A Two-Helix Minibinder against a Thioredoxin Domain-Containing Protein

The target was a thioredoxin domain-containing protein, or one domain of it; the thioredoxin fold is best known from enzymes that handle disulfide bonds. Every structure and every outcome below was computed, and none was measured, so whether any of these designs binds is unknown.

Target sequence: MKYLVTTLLFLLSTASTTIPNLEERPNLCNDDICVIQFNAGFNAANEVKWLNNLTDCSTATVDIMEDPSLPQDYKIVVVPTILILEDGAEVARFQANIMMSMEATQQEVQESIDEIIMSKF

The site was mostly hydrophobic. Loops supplied Phe42, Ile64, Met65, Val77, Ile98, Met99 and Met100, and a short helix added Pro68, Pro71 and Gln72. The binder was a minibinder of 67 residues. Its helix 1 lay along Phe42 and the 98-100 loop, its helix 2 crossed Met65, the short helix and Val77, and the loop between them carried Arg29. Each round tested mutations on the best design so far, called the reference.

Starting binder sequence: MSEEEIREKLKAILRQLVDVLERLKRNGREGAVSVMLTMIAAVKSELDPNDPEVQALERRVEAILNS

A model of the two together, with the target as the first chain:
Amino acid sequence: MKYLVTTLLFLLSTASTTIPNLEERPNLCNDDICVIQFNAGFNAANEVKWLNNLTDCSTATVDIMEDPSLPQDYKIVVVPTILILEDGAEVARFQANIMMSMEATQQEVQESIDEIIMSKF
Amino acid sequence: MSEEEIREKLKAILRQLVDVLERLKRNGREGAVSVMLTMIAAVKSELDPNDPEVQALERRVEAILNS
């Protein structure tokens, strides 16, 4: 375990494309496909409520004020923002409007997840 | 919503973000300060830079960052 995991992480680090440090938080994303809502306490009224209804993925919500390293790595500019990650790499993004309200729907995000899964088979 | 209503709401949002920035700076949360400045810039870019309220908030941001 230690040698295989270390070797993989080390090789990824030397490939000049840095994978964000999502792996340092294993409880945050437990599947190959991870859907993260970035939001903040000051915008709690606009938090996306349907995130946990998504299927075939892990979900998590990050408070950008409590853990600023992830929003910096992914260049989060507005909240809420929903990212779909495949093995730590961003493959889709859904951003709120400038009033900080999400216009994307559960169906739109789920369709993106399903499309990613179908592309792997 | 009218353009005036949108503008007033965006200014209220900007004020709220500057309030958050002040608390983050006071608490030494420099990573979060950097993230908040990005959001403040985004909201500010939708507002008239000659608006006295926007200019006052800009001066407030400068004062916070120099504190």

1. The first round tested K9E/A42M. In the starting design, Lys9 on helix 1 packed against the target's Met99, while Ala42 on helix 2 only grazed Val77 and Ile98. The double mutant was a poorer predicted binder, and the starting design remained the reference. Glu9 still lay on Met99, and Met42 gained packing against Val78. The added contact evidently did not pay for itself; one possible reason is that the long, flexible methionine lost freedom on being buried.

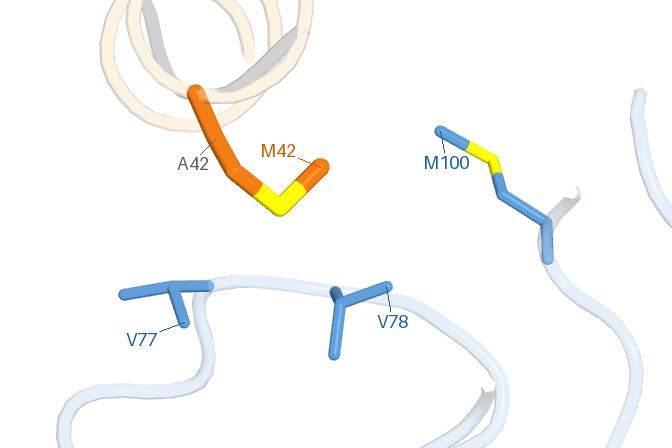
Close-up of A42M, with the old side chain in gray, the new one in orange and the target's Val77, Val78 and Met100 in blue. Each close-up shows one of several predicted models, with close polar atoms joined by dashes; the discussion ignores those that don't recur across predictions.

2. Round 2 combined L24Y on helix 1 with T38L on helix 2. Leu24 had touched the target's Met65 only lightly, and Thr38 had packed on Val77. Together the mutations were predicted to be deleterious, and the reference was kept. Tyr24 packed on Met65, but Leu38 made no lasting contact. Nearby, Ala32 lost Met65, and Val35 lost Ile64 and Gln72. The bulkier side chains may have pushed helix 2 out of its earlier fit.

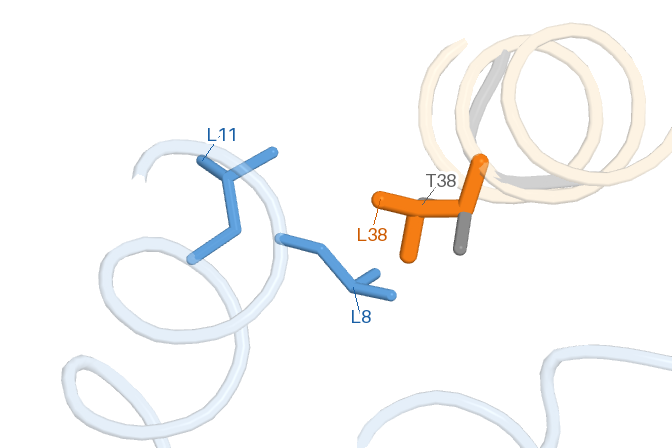
Close-up of T38L, with the old binder laid onto the new pose and the target's Leu8 and Leu11 drawn.

3. Next came M39L/A42T, two changes on the same face of helix 2. Met39 had packed on the target's Phe42 and Met100, and Ala42 had offered little to Val77 and Ile98. The pair was predicted to boost binding by a large margin and was carried forward as the new reference. Leu39 packed on Phe42, Ile64 and Val77, and the Thr42 side chain hydrogen-bonded to the backbone of Val77. A compact hydrophobic group beside a small polar one probably suited this loop, though the two effects were not separated.

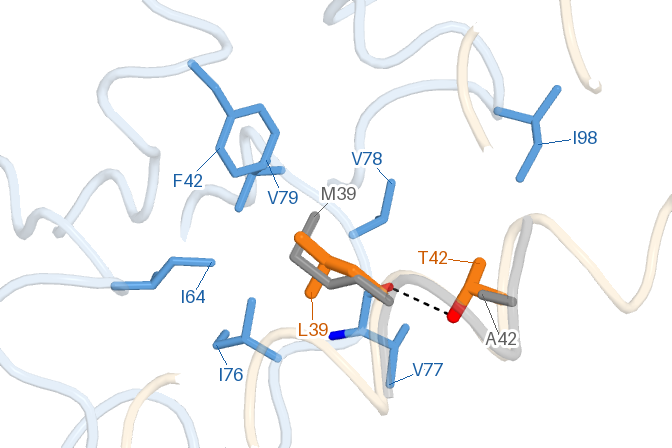
Close-up of M39L/A42T beside the target's Phe42, Ile64, Ile76, Val77, Val78, Val79 and Ile98.

4. The same two positions changed again in L39D/T42I. In the reference, Leu39 sat against the target's Phe42, Ile64 and Val77, and Thr42 held its hydrogen bond to the Val77 backbone. The variant was a much poorer predicted binder and was not adopted. Neither new residue could be placed with confidence, so no contacts can be compared. The likeliest problem was a charged aspartate facing a hydrophobic patch, although the loss of Thr42 may have contributed.

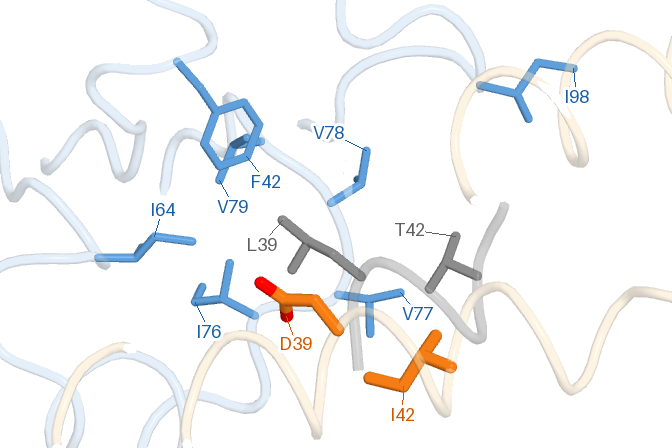
Close-up of L39D/T42I, with the target's Phe42, Ile64, Ile76, Val77, Val78, Val79 and Ile98 drawn.

5. Round 5 paired I13L, on helix 1, with R29P, in the loop. Ile13 had packed on the target's Met99, and the Arg29 side chain had hydrogen-bonded to the backbone of Met65. The combination was predicted to diminish binding, and the reference stood. Leu13 made only glancing contact with Ile98, Met99 and Met100, and Pro29 did little more at Met65. Ile6 also lost Met99, and Ala32 lost Met65. Proline's lack of both charge and a polar side chain offers a plausible reason.

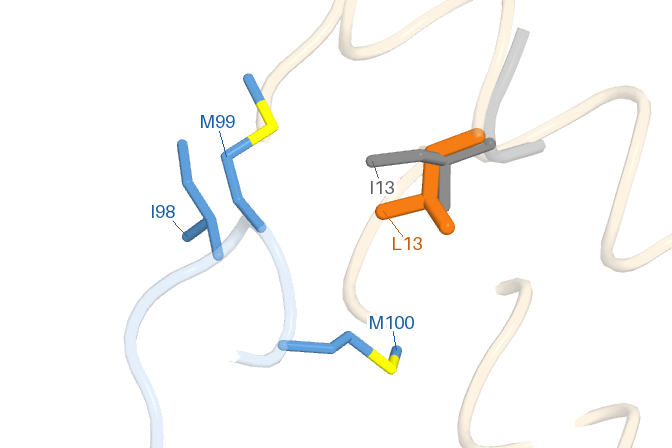
Close-up of I13L next to the target's Ile98, Met99 and Met100.

6. R29N/L39M followed. Arg29 still hydrogen-bonded to the Met65 backbone of the target, and Leu39 still packed on Phe42, Ile64 and Val77. This was a much poorer predicted binder, and the reference did not change. Yet Asn29 kept the hydrogen bond, and Met39 found Phe42, Val79 and Met100. The contact list therefore does not account for the size of the drop; the loss of arginine's positive charge and the return of a flexible methionine are both candidates.

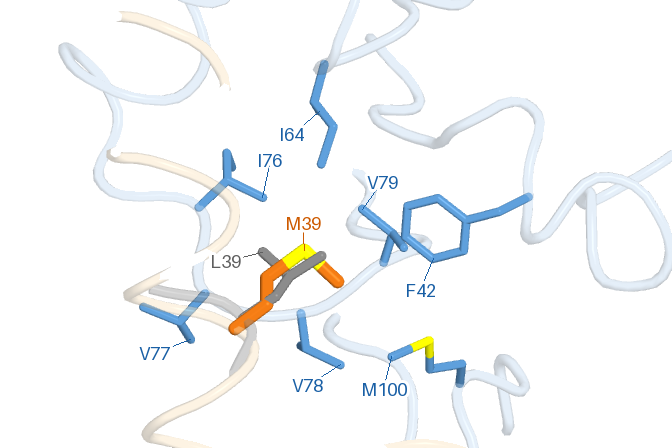
Close-up of L39M, with the target's Phe42, Ile64, Ile76, Val77, Val78, Val79 and Met100 drawn.

7. In round 7, L17F altered the middle of helix 1 and S34K the early part of helix 2. Leu17 had packed on the target's Phe42 and Met100, whereas Ser34 had merely brushed Gln72. The double mutant was a better predicted binder and became the reference. Phe17 covered the same two residues, Lys34 packed on Gln72, and Ile13 added Met100, while Leu39 gave up Phe42. A larger aromatic surface against Phe42 and Met100 may have helped, but the share due to Lys34 is unknown.

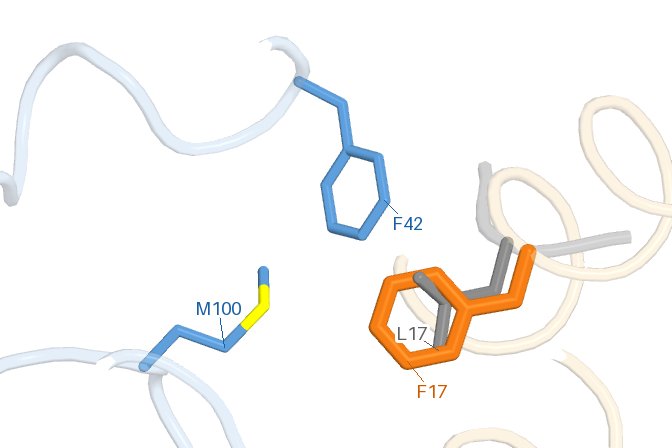
Close-up of L17F with the target's Phe42 and Met100.

8. G31I/V35Y changed two residues near the start of helix 2. The backbone of Gly31 had hydrogen-bonded to the target's Gln72, and Val35 had packed among Ile64, Met65, Pro68, Pro71 and Gln72. The outcome was predicted to be strongly deleterious, and the reference was retained. Ile31 packed on Pro68 instead. Tyr35 kept all of valine's contacts, added Ile76 and hydrogen-bonded to its backbone, and Gln16 gained a hydrogen bond to the Phe42 backbone. Against this, Leu24 and Ala32 lost Met65, and Lys34 lost Gln72. Added bulk in a close-packed spot probably cost more than the new contacts returned.

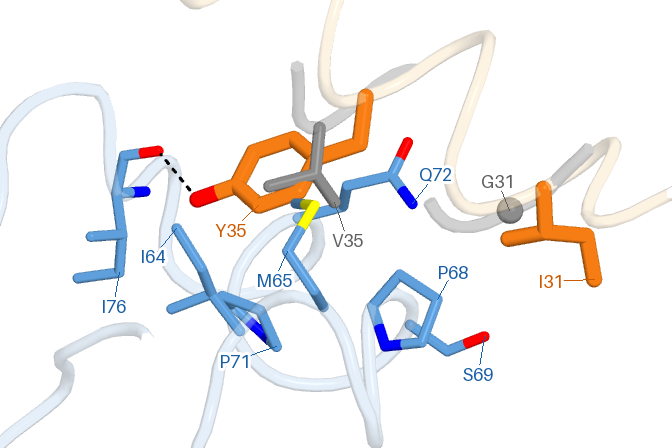
Close-up of G31I/V35Y, with the target's Ile64, Met65, Pro68, Ser69, Pro71, Gln72 and Ile76 drawn.

9. Round 9 joined L24M to G31D. Leu24 had by now settled on the target's Met65, and the Gly31 backbone was bonded to Gln72. The variant was a poorer predicted binder and was set aside. Met24 stayed on Met65, but Asp31 packed on Pro68 in place of the backbone hydrogen bond. Ala32 lost Met65, and Val35 lost both Met65 and Pro71. A side chain at position 31 may have disturbed the close approach that glycine allowed.

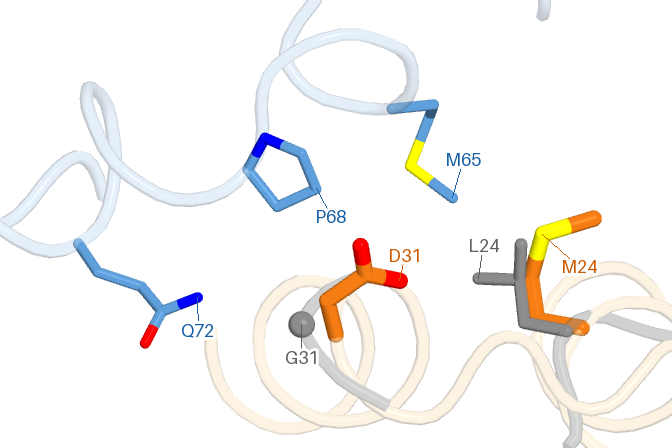
Close-up of L24M/G31D around the target's Met65, Pro68 and Gln72.

10. Two charged positions were altered in R29K/K34E. Arg29 had hydrogen-bonded to the backbone of the target's Met65, and Lys34 had packed on Gln72. The change was predicted to be neutral, and the reference stayed in place. This was despite weaker contacts: Lys29 held nothing steadily, and Glu34 barely reached Gln72. Lysine does keep the positive charge of arginine, which may be much of what position 29 required.

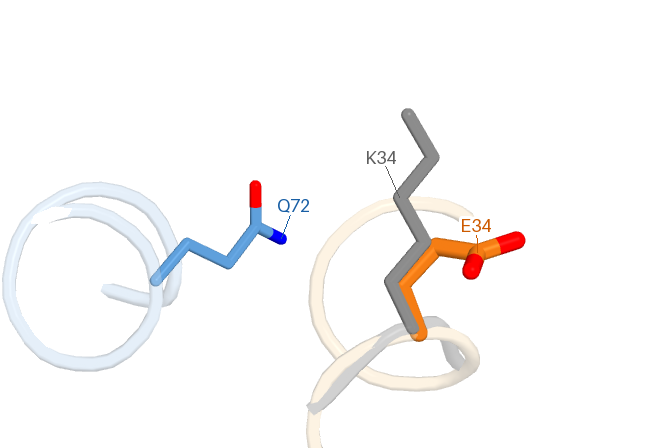
Close-up of K34E beside the target's Gln72.

11. R29Y/L39M came next. Arg29 had its hydrogen bond to the Met65 backbone of the target, and Leu39 packed on Ile64 and Val77. The pair was predicted to diminish binding severely and was not carried forward. Tyr29 made no steady contact. Met39 reached Phe42, Ile64 and Val79, but Thr42 lost its hydrogen bond to the Val77 backbone. Loss of the positive charge at position 29 is a reasonable suspect, with methionine at 39 a second.

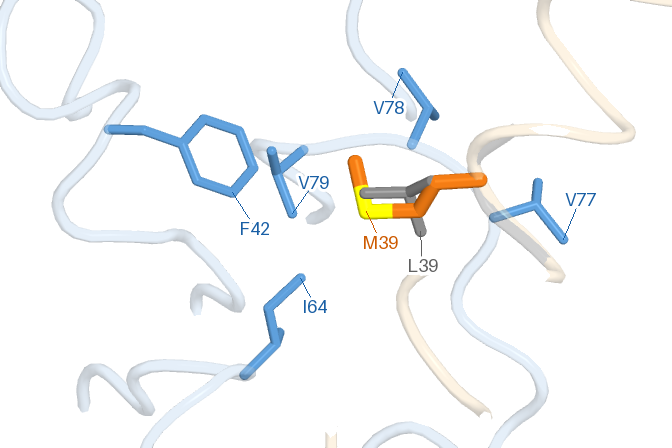
Close-up of L39M, with the old binder laid onto the new pose and the target's Phe42, Ile64, Val77, Val78 and Val79 drawn.

12. Helix 1 alone was changed in K9E/F17Y. Lys9 had packed on the target's Met99, and Phe17 on Phe42 and Met100. The result was a much poorer predicted binder, which left the reference as it was. The whole binder shifted in its modelled pose. Glu9 moved to Ile98, and Tyr17 left Phe42 for Val77, with a hydrogen bond to its backbone, and Met100. Ile13 and Gln16 gained contacts around Ile98 and Met100, but Ile6 and Leu10 lost theirs. The reversed charge at position 9 and the added hydroxyl at 17 could each have unsettled the helix.

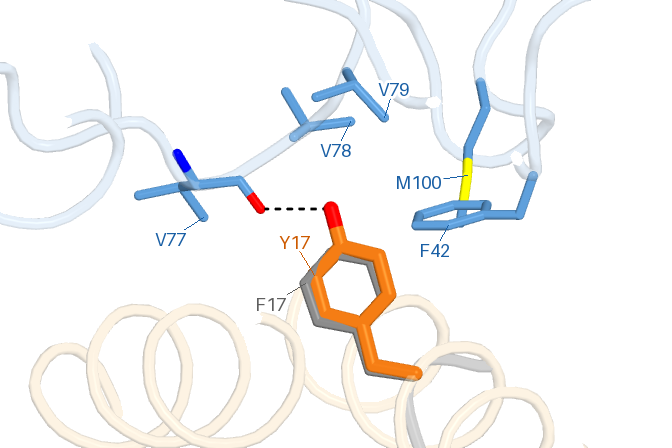
Close-up of F17Y, with the old binder laid onto the new pose and the target's Phe42, Val77, Val78, Val79 and Met100 drawn.

13. I13V/G31S trimmed one side chain and added another. Ile13 had packed on the target's Met99 and Met100, and the Gly31 backbone had bonded to Gln72. The double mutant was predicted to be deleterious, so the reference held. Val13 kept only Met100, Ser31 packed on Pro68 rather than making the backbone bond, and Ile6 swapped Met99 for the target's Tyr3. The shorter valine probably left Met99 less well covered.

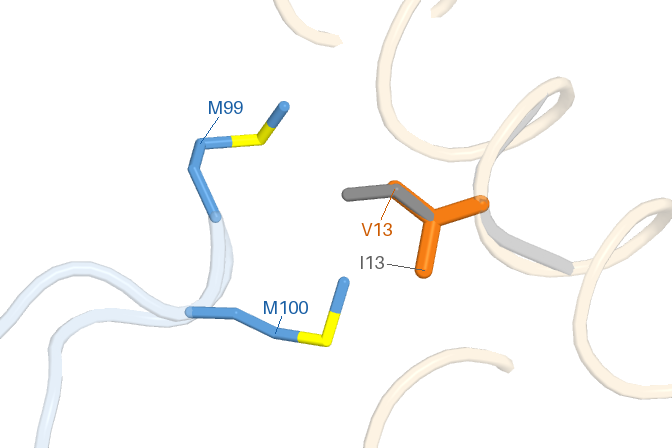
Close-up of I13V, with the old binder laid onto the new pose and the target's Met99 and Met100 drawn.

14. T38P/L39M altered neighbors on helix 2. Thr38 had packed on the target's Val77, and Leu39 on Ile64 and Val77. This variant was a poorer predicted binder and was dropped. Pro38 only skimmed Ile76 and Val77. Met39 held both of leucine's contacts and added Val79, yet the Thr42 hydrogen bond to the Val77 backbone disappeared. Proline fits poorly within a helix, which may explain part of the loss.

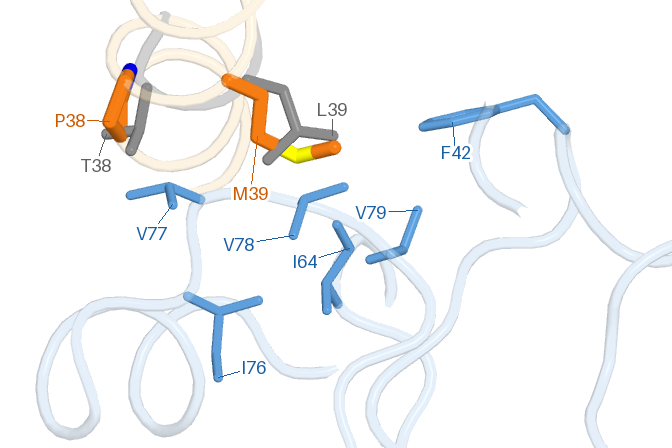
Close-up of T38P/L39M, with the target's Phe42, Ile64, Ile76, Val77, Val78 and Val79 drawn.

15. In V33A/V35Y, Val33 had no steady contact with the target, while Val35 packed on Ile64, Met65, Pro68, Pro71 and Gln72. Binding was predicted to be greatly diminished, and the reference was not replaced. Ala33 remained without contact. Tyr35 again kept valine's contacts and hydrogen-bonded to the Ile76 backbone, and Gln16 bonded to the Phe42 backbone. However, Leu24 and Ala32 lost Met65, and the Gly31 backbone lost Gln72. As in round 8, the tyrosine's size is the likely difficulty.

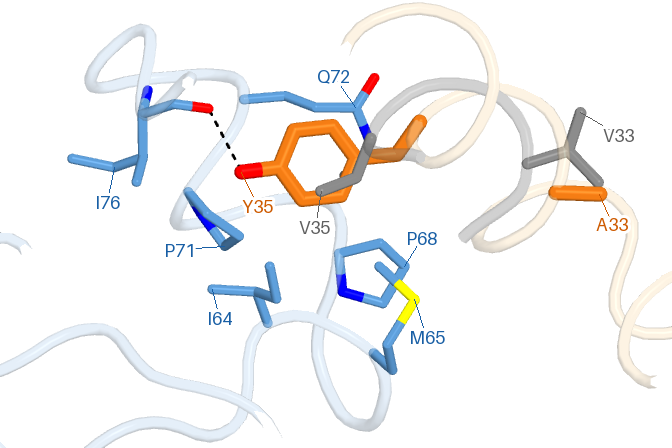
Close-up of V33A/V35Y with the target's Ile64, Met65, Pro68, Pro71, Gln72 and Ile76.

16. K9L/R29Y removed two positive charges. Lys9 had packed on the target's Met99, and Arg29 had hydrogen-bonded to the Met65 backbone. The design was a far poorer predicted binder, and the reference was unchanged. Neither Leu9 nor Tyr29 could be placed reliably, so their contacts explain nothing. The lost charge remains the simplest common factor.

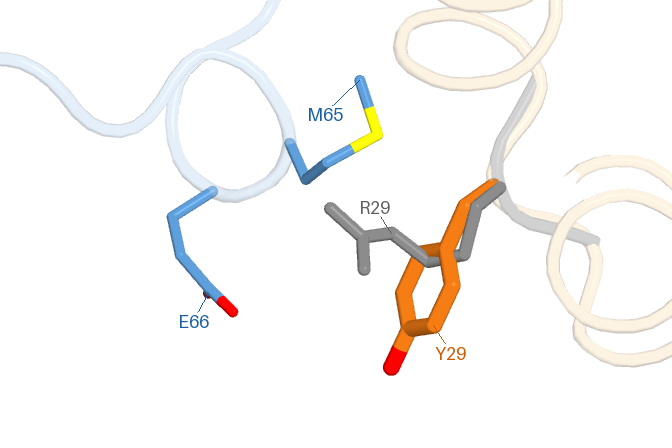
Close-up of R29Y, with the variant laid onto the earlier design's pose and the target's Met65 and Glu66 drawn.

17. Round 17 tested G31S/T42I. The Gly31 backbone had bonded to the target's Gln72, and the Thr42 side chain to the backbone of Val77. The pair was predicted to be highly deleterious and was rejected. Ser31 packed on Pro68, Ile42 packed on Val77, and Lys34 lost Gln72. Isoleucine cannot make threonine's side-chain hydrogen bond, a probable part of the cost.

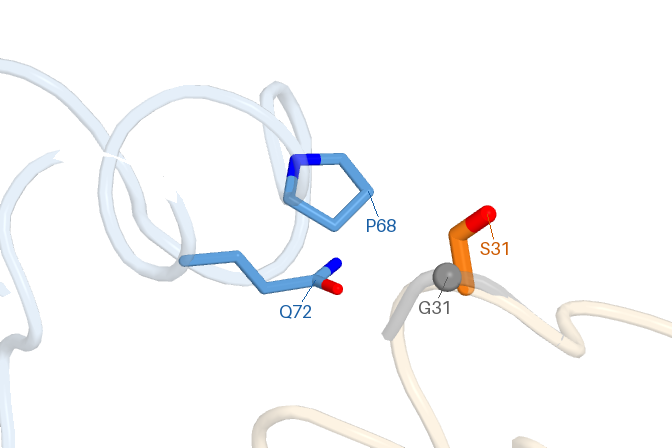
Close-up of G31S next to the target's Pro68 and Gln72.

18. I6R/L24A exchanged two hydrophobic side chains on helix 1. Ile6 had packed on the target's Met99 and Leu24 on Met65. The double mutant was a better predicted binder and was carried forward as the reference. Arg6 only grazed Ile98 and Met99, and Ala24 made no steady contact. The Gly31 backbone also lost Gln72, and Val35 lost Met65 and Gln72. What appeared was a salt bridge from Arg29 to the target's Glu66, an attraction of opposite charges that may have outweighed those losses.

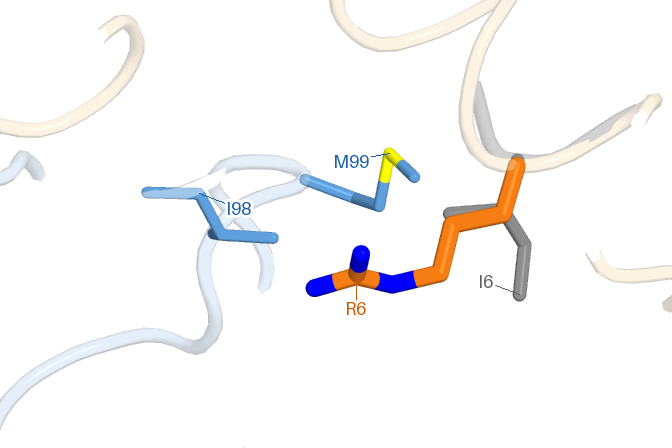
Close-up of I6R with the target's Ile98 and Met99.

19. The last round, F17Y/L39F, altered one aromatic residue and introduced another. Phe17 had packed on the target's Phe42 and Met100, and Leu39 on Ile64 and Val77. The change was predicted to be neutral, and the reference was kept. Tyr17 held the same contacts, Phe39 spread across Ile64 and residues 76 to 79, and Gln16 bonded to the Phe42 backbone, while Thr42 lost its bond to Val77. Gains and losses may simply have balanced.

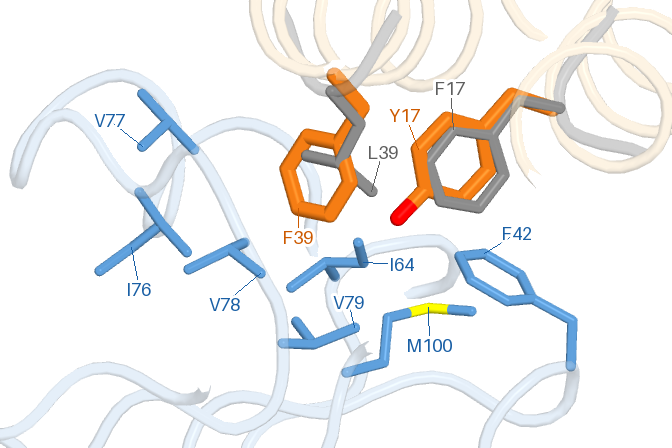
Close-up of F17Y/L39F, with the target's Phe42, Ile64, Ile76, Val77, Val78, Val79 and Met100 drawn.

The overall best was therefore the design from round 18, a far better predicted binder than the starting one, with a confidently modelled interface. It carried I6R, L17F, L24A, S34K, M39L and A42T.

Final binder sequence: MSEEERREKLKAILRQFVDVLERAKRNGREGAVKVMLTLIATVKSELDPNDPEVQALERRVEAILNS

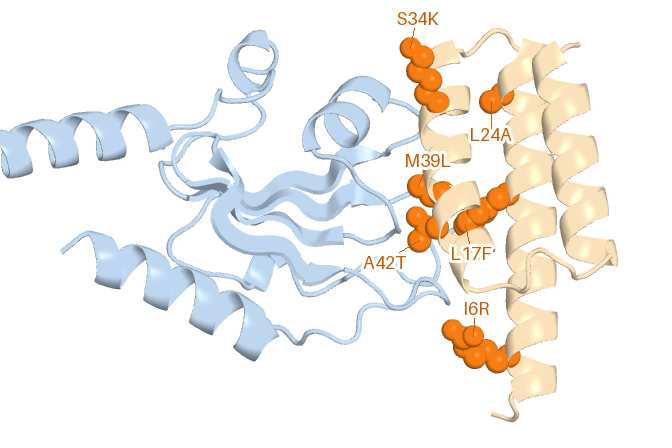
The whole final complex, with the target in pale blue, the binder in pale orange and the side chains that differ from the start as orange spheres.

What this target wants from a binder, as far as the predictions go, is a hydrophobic two-helix surface with a few well-placed polar groups. On helix 1, they favored an aromatic residue at 17 against Phe42 and Met100; tyrosine was tolerated there in one pairing but not in another. Isoleucine at 13 was favored over leucine or valine against Met99 and Met100, and lysine at 9 over glutamate or leucine. At 24, the small alanine arrived with a gain, whereas tyrosine and methionine came with losses.

In the loop, a positive charge at 29 was favored, near Met65 and Glu66. Lysine was neutral there, while asparagine, proline and tyrosine all appeared in poorer designs. On helix 2, the predictions favored valine at 35 over tyrosine, threonine at 38 over leucine or proline, and a compact hydrophobic residue at 39. Leucine served best at 39, phenylalanine was neutral in its one test, and methionine and aspartate were best avoided. Threonine at 42 was favored over alanine, methionine or isoleucine, although its hydrogen bond was lost once without a predicted penalty. Glycine at 31 outdid every side chain tried, even though the final design no longer used its backbone bond. Position 34 accepted either charge.

Every round changed two residues at once, so these preferences belong to combinations first and to single positions only by inference. The broadest lesson is that extra contacts did not guarantee a better prediction: tyrosine at 35 gained them and fared badly, while the final step lost several and fared well.